Designing a minibinder against a DUF6916 protein

The target is a DUF6916 domain-containing protein from Alphaproteobacteria, and the sequence used here may be just one domain of it. The site spans several strands and their neighboring loops.

Target sequence: MTDLSTLVLDSFAPHVGTAFVLEHPEVQETFTLVDATALSSHDHPMKKRDPFSLFFHGSRTDIQFNQQILPLKHEVMGELEIFVVPIARNDDGTIRYQAVFN

Starting binder, 88 residues: NLGINNLRYRELSEESMRLMSKILMGIEDEEQYRLLMKMARVTQRAMRGEISEEEMRRELERIGERFRRAMGLSEEDYRIFLEFMMPQ

Computed backbone of the complex, before any changes:
């Protein structure tokens, strides 16, 4: 499992448009990374990392995950545990999720 | 339980989802983020069977009160946020 504390916005930005696959024995879902954006930050002399946000779209219209840490696998980045929050239903019925890294 | 309880389809209002987005975009410092991730880890432990649902709820209430205050959330907004953390 990749250490999330070392990841920055540029770690994810090249992978916008690619799939992060849920690792679950019974449920199949794919989260497409659709955006990665910087967030506003306070100046702090000991700040370890500039904050950023990721946005994912699920592929199913019949499942909405509650906010939780999901085990995801990416073909390049490997296995990641990402805290996601459902923030909108897309026009096609899929769910948009946000993950904040601060 | 391997996380199945949190995989059910749920219909949530657009107002509630906009509130979730507003809360996440309102995180401004490391303390707020740390408290959020602490709550997320409590829920994760419960889904892994490491703590009971009752213990999860107690810990979320304790940590969540600090999060609510740190974020400046109303009690009503915070209760909705917690419902998004909980299995249904």

The strands present the target's Ile69, Phe83, Val85, Ile87 and Val100, and one of its loops runs from Ile63 to Gln67. Every structure and outcome below is a prediction, and none rests on a binding measurement. Each variant mutates the binder and is compared with the reference, the best design so far.

What happens with L12I and L36F together? The binder's Leu12, in a loop, only grazes the target's Gln64, while Leu36 in helix 2 rests on the target's Phe83. Computed binding goes down sharply. Ile12 finds no lasting partner, Phe36 still meets Phe83, and the binder loses its polar links to the target's Glu81. The larger ring may fit poorly, but either mutation could be responsible.

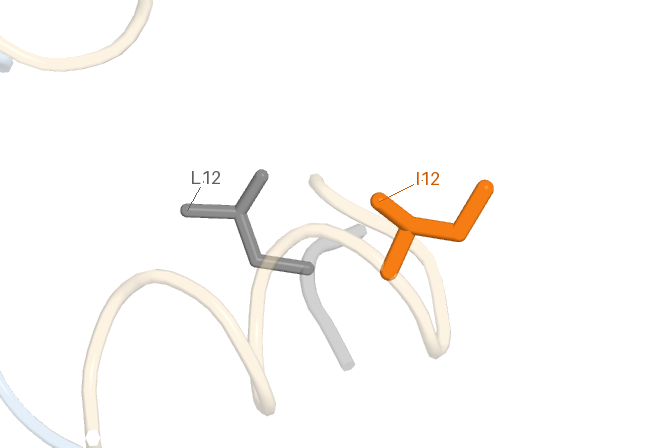
L12I with the old binder laid onto the new pose, old side chain gray and new orange; target residues, blue in close-ups, are too distant to appear. Dashes in these pictures mark polar contacts in a single prediction; the text follows the consensus of the predictions, so the two can differ.

What does R48K do? Arg48 in helix 2 forms a salt bridge with the target's Glu81. Predicted affinity is essentially unchanged, and the reference stays. The shorter lysine hardly reaches Glu81, which suggests that the bridge contributes little.

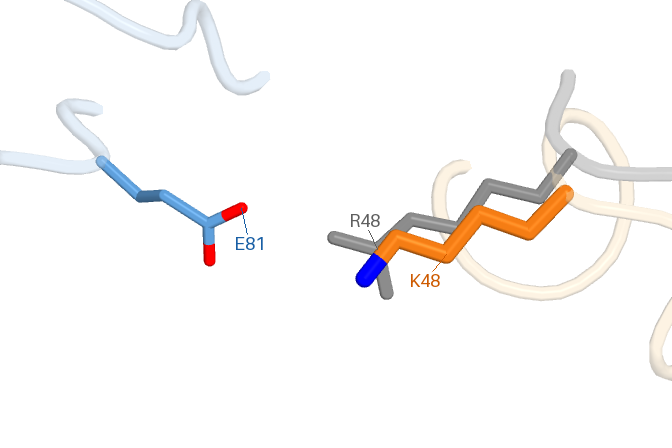
R48K beside the target's Glu81.

How does helix 2 respond to Y33E and L36K? Tyr33 lies against the target's Val100, Phe101 and Asn102, and Leu36 against its Phe83. The pair is expected to reduce affinity greatly. The variant cannot be placed reliably, so its contacts are unknown, but burying charges against this largely nonpolar surface is probably costly.

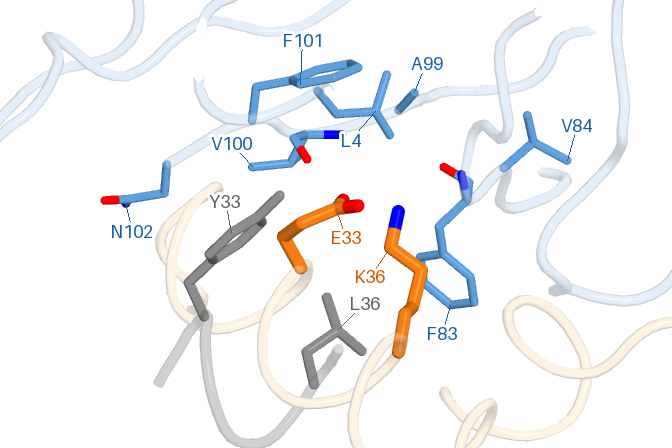
Y33E and L36K laid onto the earlier design's pose, near the target's Phe83, Val100, Phe101 and Asn102.

What about L24I with L36F? Leu24 in helix 1 contacts the target's Val85, Gln98 and Val100, and Leu36 sits on its Phe83. Predicted affinity is far lower, and the binding mode is uncertain. Both replacements are hydrophobic, so shape may matter here as well as greasiness. Both variants containing L36F fare badly, though neither isolates it.

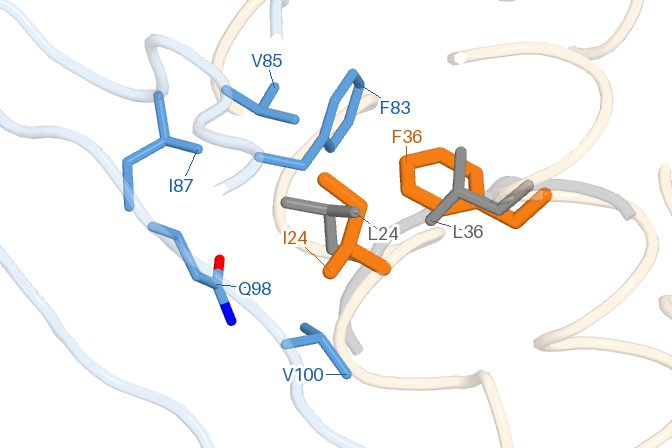
L24I and L36F with the target's Phe83, Val85, Gln98 and Val100.

Does R8H change anything? Arg8, in the binder's opening loop, brushes the target's Gln64. Computed binding holds about level, and the mutation is not kept. His8 makes similarly faint contact with the target's Asn66, so neither side chain appears to do much.

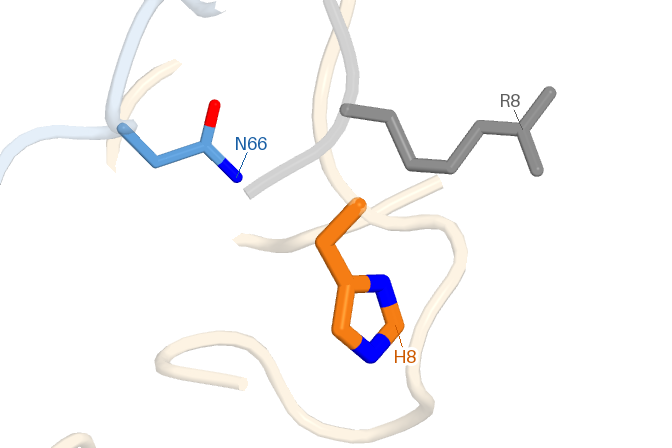
R8H near the target's Asn66, with the old binder laid onto the new pose.

What comes of pairing R8Q with Y33F? Arg8 has only its glancing contact with the target's Gln64, while Tyr33 covers the target's Val100, Phe101 and Asn102. This variant is predicted to boost binding and becomes the reference. Gln8 uses its backbone to hydrogen-bond with the target's Asn66 backbone and with Gln68. Phe33 keeps the tyrosine's partners, and the binder's Ile27 now reaches Val100. A better seated loop or a less polar ring could explain the gain.

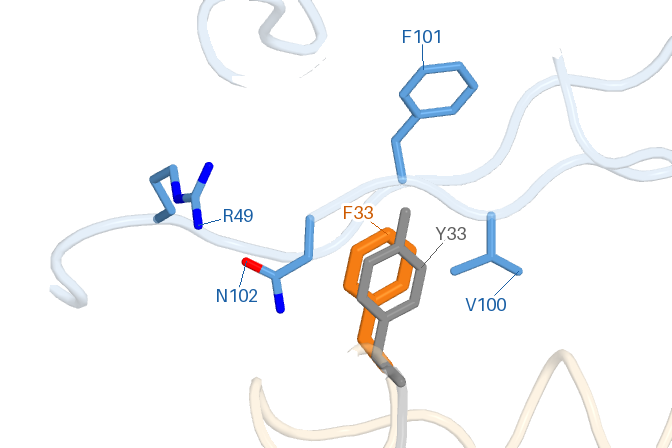
Y33F with the target's Arg49, Val100, Phe101 and Asn102.

What is the effect of L12R? In the new reference, Leu12 leans on the target's Pro86. Predicted affinity is higher, and Arg12 is carried forward. It hydrogen-bonds to the target's Asn66 and Gln67, with a backbone bond to Gln64, while the binder's Phe84 settles onto the target's Val85 and Pro86. A long hydrogen-bond donor seems well suited to this amide-rich loop. The gain comes despite the loss of the Arg48 salt bridge.

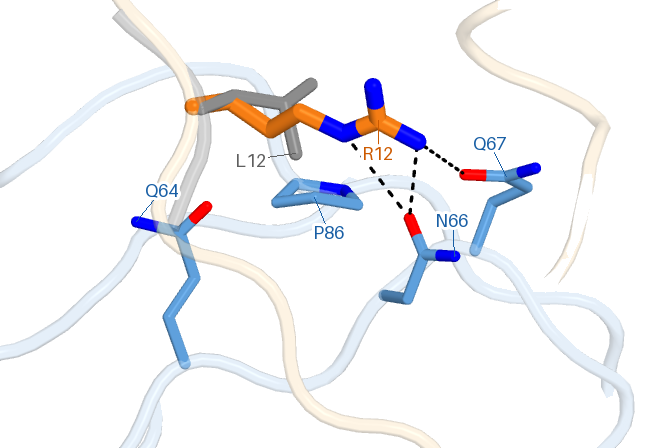
L12R with the target's Gln64, Asn66, Gln67 and Pro86.

How do I4Y and Q44I fare? Ile4, in the opening loop, nestles against the target's His24 and Pro71 and makes a backbone hydrogen bond to His24. Gln44 in helix 2 touches the target's Ile69. Computed binding goes down steeply. Tyr4 has no persistent contact, whereas Ile44 stays on Ile69. Losing the anchor near the binder's tip is a plausible cause, although Q44I may contribute.

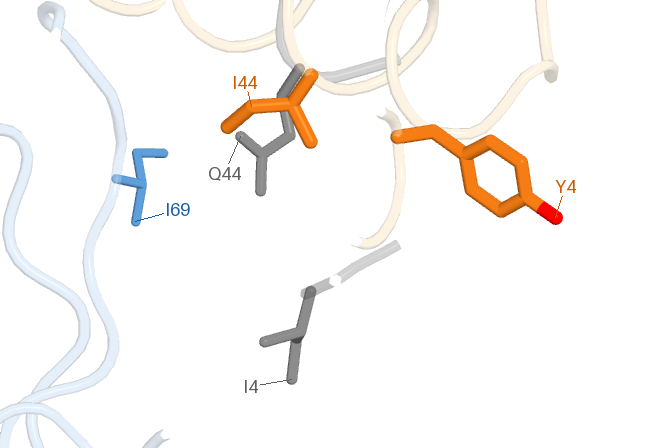
I4Y and Q44I with the target's Ile69, the old binder laid onto the new pose.

What follows from M17R and M37H? Met17 in helix 1 spreads over the target's Pro86, Ile87 and Ala88, and Met37 in helix 2 meets its Phe83. Together they are predicted to diminish binding severely, and no dependable pose emerges. Both put polar groups on nonpolar patches, probably shedding water without gaining hydrogen bonds in return.

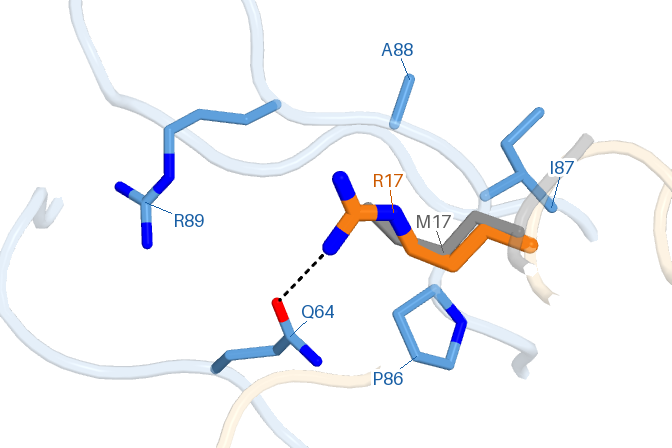
M17R with the target's Pro86, Ile87, Ala88 and Arg89.

Does R18K make a difference? Arg18 in helix 1 skims the target's Ile87. Predicted affinity stays about the same, so the reference stands. Lys18 is just as peripheral and keeps the positive charge, which likely explains the indifference.

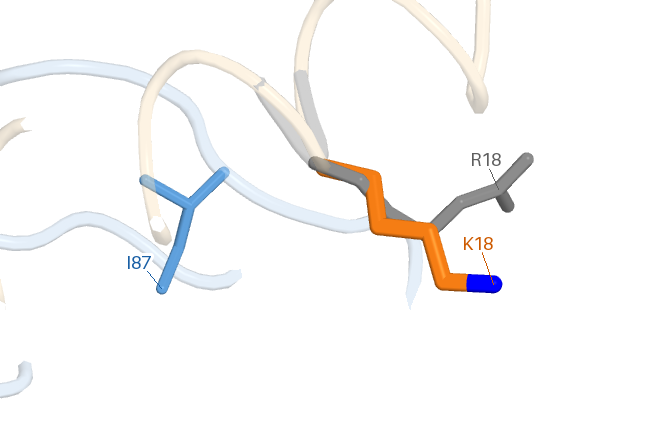
R18K beside the target's Ile87.

What does R12M bring? Arg12 hydrogen-bonds to the target's Asn66 and Gln67 and, through backbone, to Gln64. The mutation is expected to reduce affinity by a wide margin. Met12 keeps the Gln64 bond and touches the target's Pro86, but the bonds to Asn66 and Gln67 vanish, and the binder's Phe84 loses some packing. The Arg48 salt bridge returns without rescuing the design. With leucine also trailing arginine, the polar tip seems to be what counts.

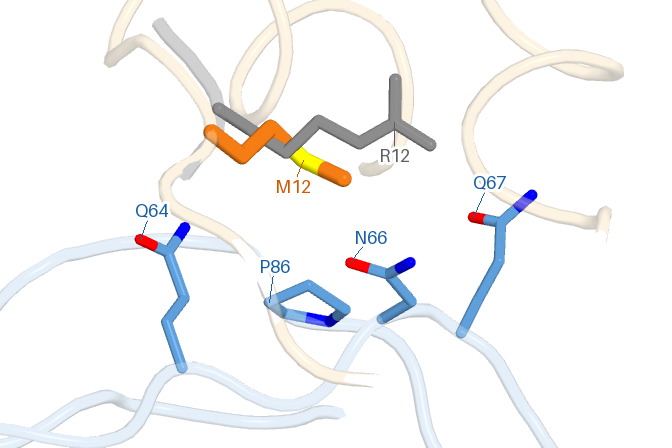
R12M with the target's Gln64, Asn66, Gln67 and Pro86.

Where do M17A and F84E lead? Met17 covers the target's Pro86, Ile87 and Ala88. Phe84, in helix 4, lies on the target's Gln67, Val85 and Pro86 and makes a backbone hydrogen bond to Gln67. Predicted affinity is much lower. The binder shifts, with Ala17 retaining only Ile87 and Glu84 only Gln67. Stripping hydrophobic cover from both sides of Pro86 probably unseats it.

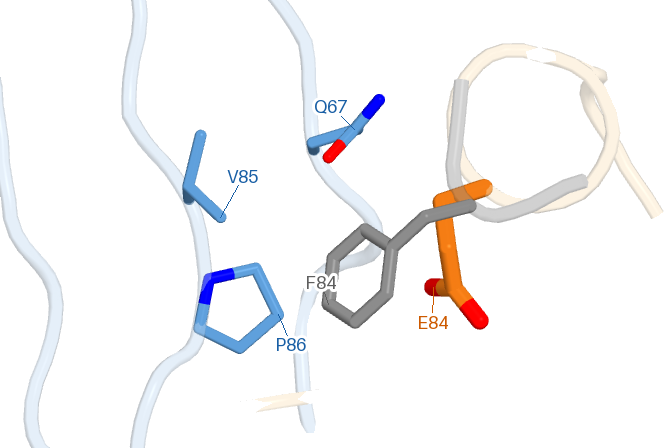
F84E with the target's Gln67, Val85 and Pro86.

What if Q8R and F33Y restore the original residues, now alongside Arg12? Gln8 makes backbone hydrogen bonds to the target's Asn66 and Gln68, and Phe33 contacts its Val100, Phe101 and Asn102. Computed binding goes down. Arg8 makes the same backbone bonds, so these do not require glutamine, and Tyr33 keeps the same partners. The binder's Ile27 does lose the target's Val100, but the contacts do not reveal which mutation matters.

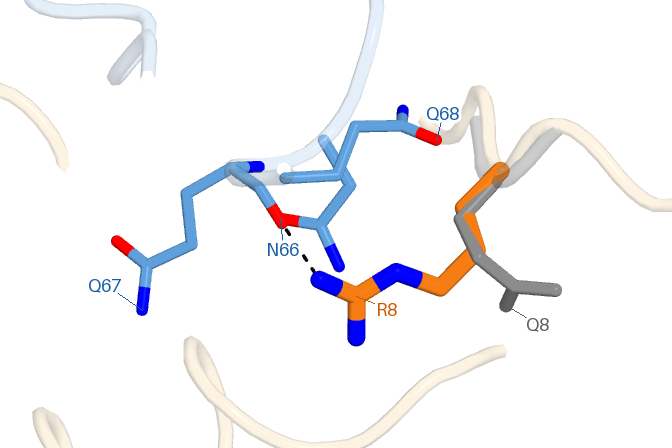
Q8R with the target's Asn66, Gln67 and Gln68.

How does helix 1 take M17A with L24E? Met17 sits on the target's Pro86, Ile87 and Ala88, and Leu24 on its Val85, Gln98 and Val100. A large loss of affinity is predicted. The binder moves, leaving Ala17 by the target's Arg89 and Glu24 without a stable partner. A methyl group and a carboxylate are presumably poor substitutes for the helix's hydrophobic face.

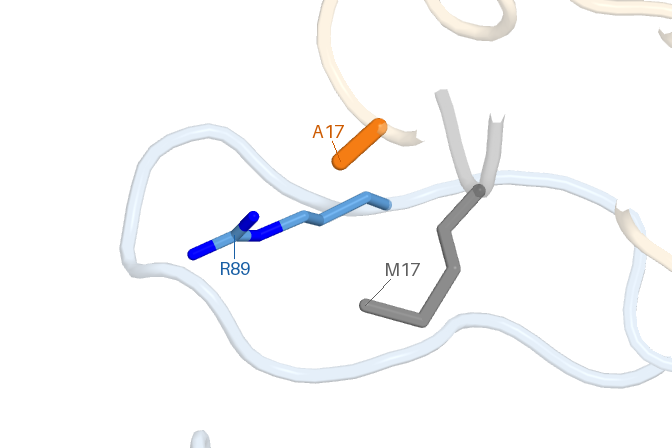
M17A near the target's Arg89, with the old binder laid onto the new pose.

What do R10N and R18N do together? Arg10, in the opening loop, pairs backbone to backbone with the target's Gln64 and rests on its Asn66, while Arg18 just brushes the target's Ile87. The pair is predicted to diminish binding. Both asparagines preserve these contacts, which leaves the decline unexplained. Lost positive charge or asparagine's weak helix preference at position 18 might play a part.

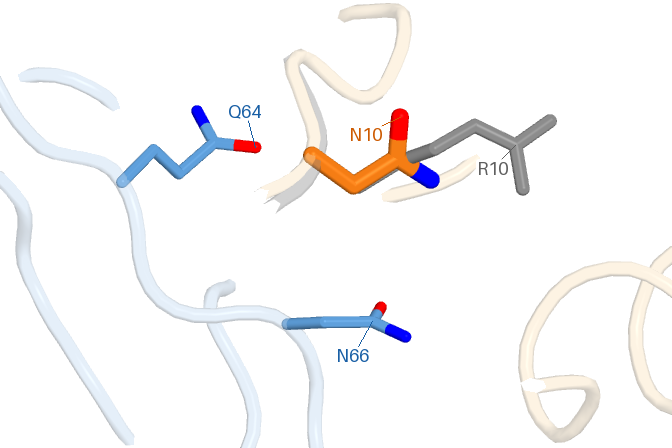
R10N with the target's Gln64 and Asn66.

What results from A40L and R41M in helix 2? Ala40 lies against the target's Ile69 and Phe83, and Arg41 scarcely touches Ile69. Predicted affinity is lower. Leu40 keeps Phe83 but trades Ile69 for the target's Gln67, Met41 reaches Ile69 and Phe83, and the binder's Leu36 comes off Phe83. The extra bulk at position 40 may displace existing packing, though the two mutations are not separated.

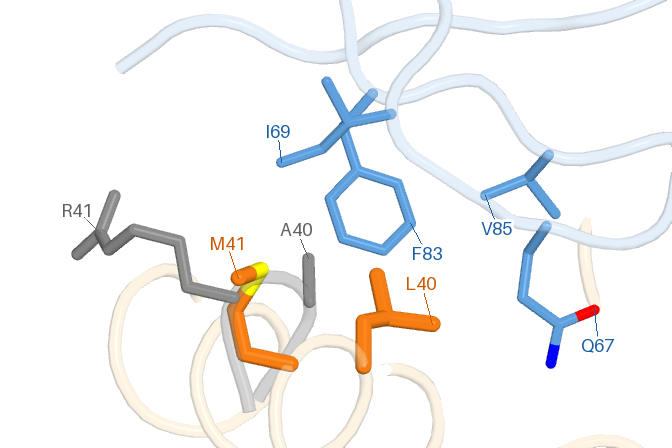
A40L and R41M with the target's Gln67, Ile69, Phe83 and Val85.

The best design overall carries R8Q, L12R and Y33F. Its predicted affinity is far higher than that of the starting binder, and its interface is modelled with confidence.

Final sequence: NLGINNLQYRERSEESMRLMSKILMGIEDEEQFRLLMKMARVTQRAMRGEISEEEMRRELERIGERFRRAMGLSEEDYRIFLEFMMPQ

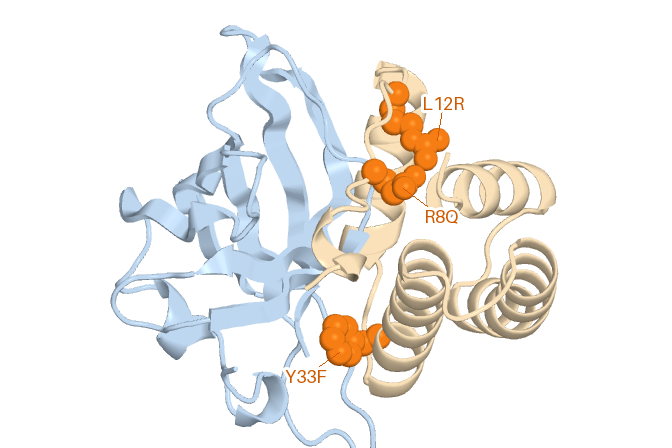
The final complex, with the target pale blue, the binder pale orange and the side chains that differ from the start as orange spheres.

The predictions favor a binder that meets the target's strands with well-fitted hydrophobic side chains. Binder Met17 and Phe84 cover the target's stretch from Val85 to Ala88, Leu24 and Phe33 flank its Val100, and Leu36, Met37 and a small Ala40 surround its Phe83. At the edge, the binder's aliphatic Ile4 rests on the target's His24 and Pro71. The evidence for these positions comes from paired mutations, so it supports the pattern more firmly than any single residue.

Along the target's loop from Gln64 to Gln67, the predictions favor polar partners: backbone pairing from binder positions 8 and 10 and, most clearly, arginine at 12. Gln8 and Phe33 are favored as a pair, while positions 18 and 48 tolerate lysine. The changes to avoid are charges on the hydrophobic face, a nonpolar residue at 12, alanine at 17, and extra bulk at 4, 36 or 40, all of which appear in variants with lower predicted affinity.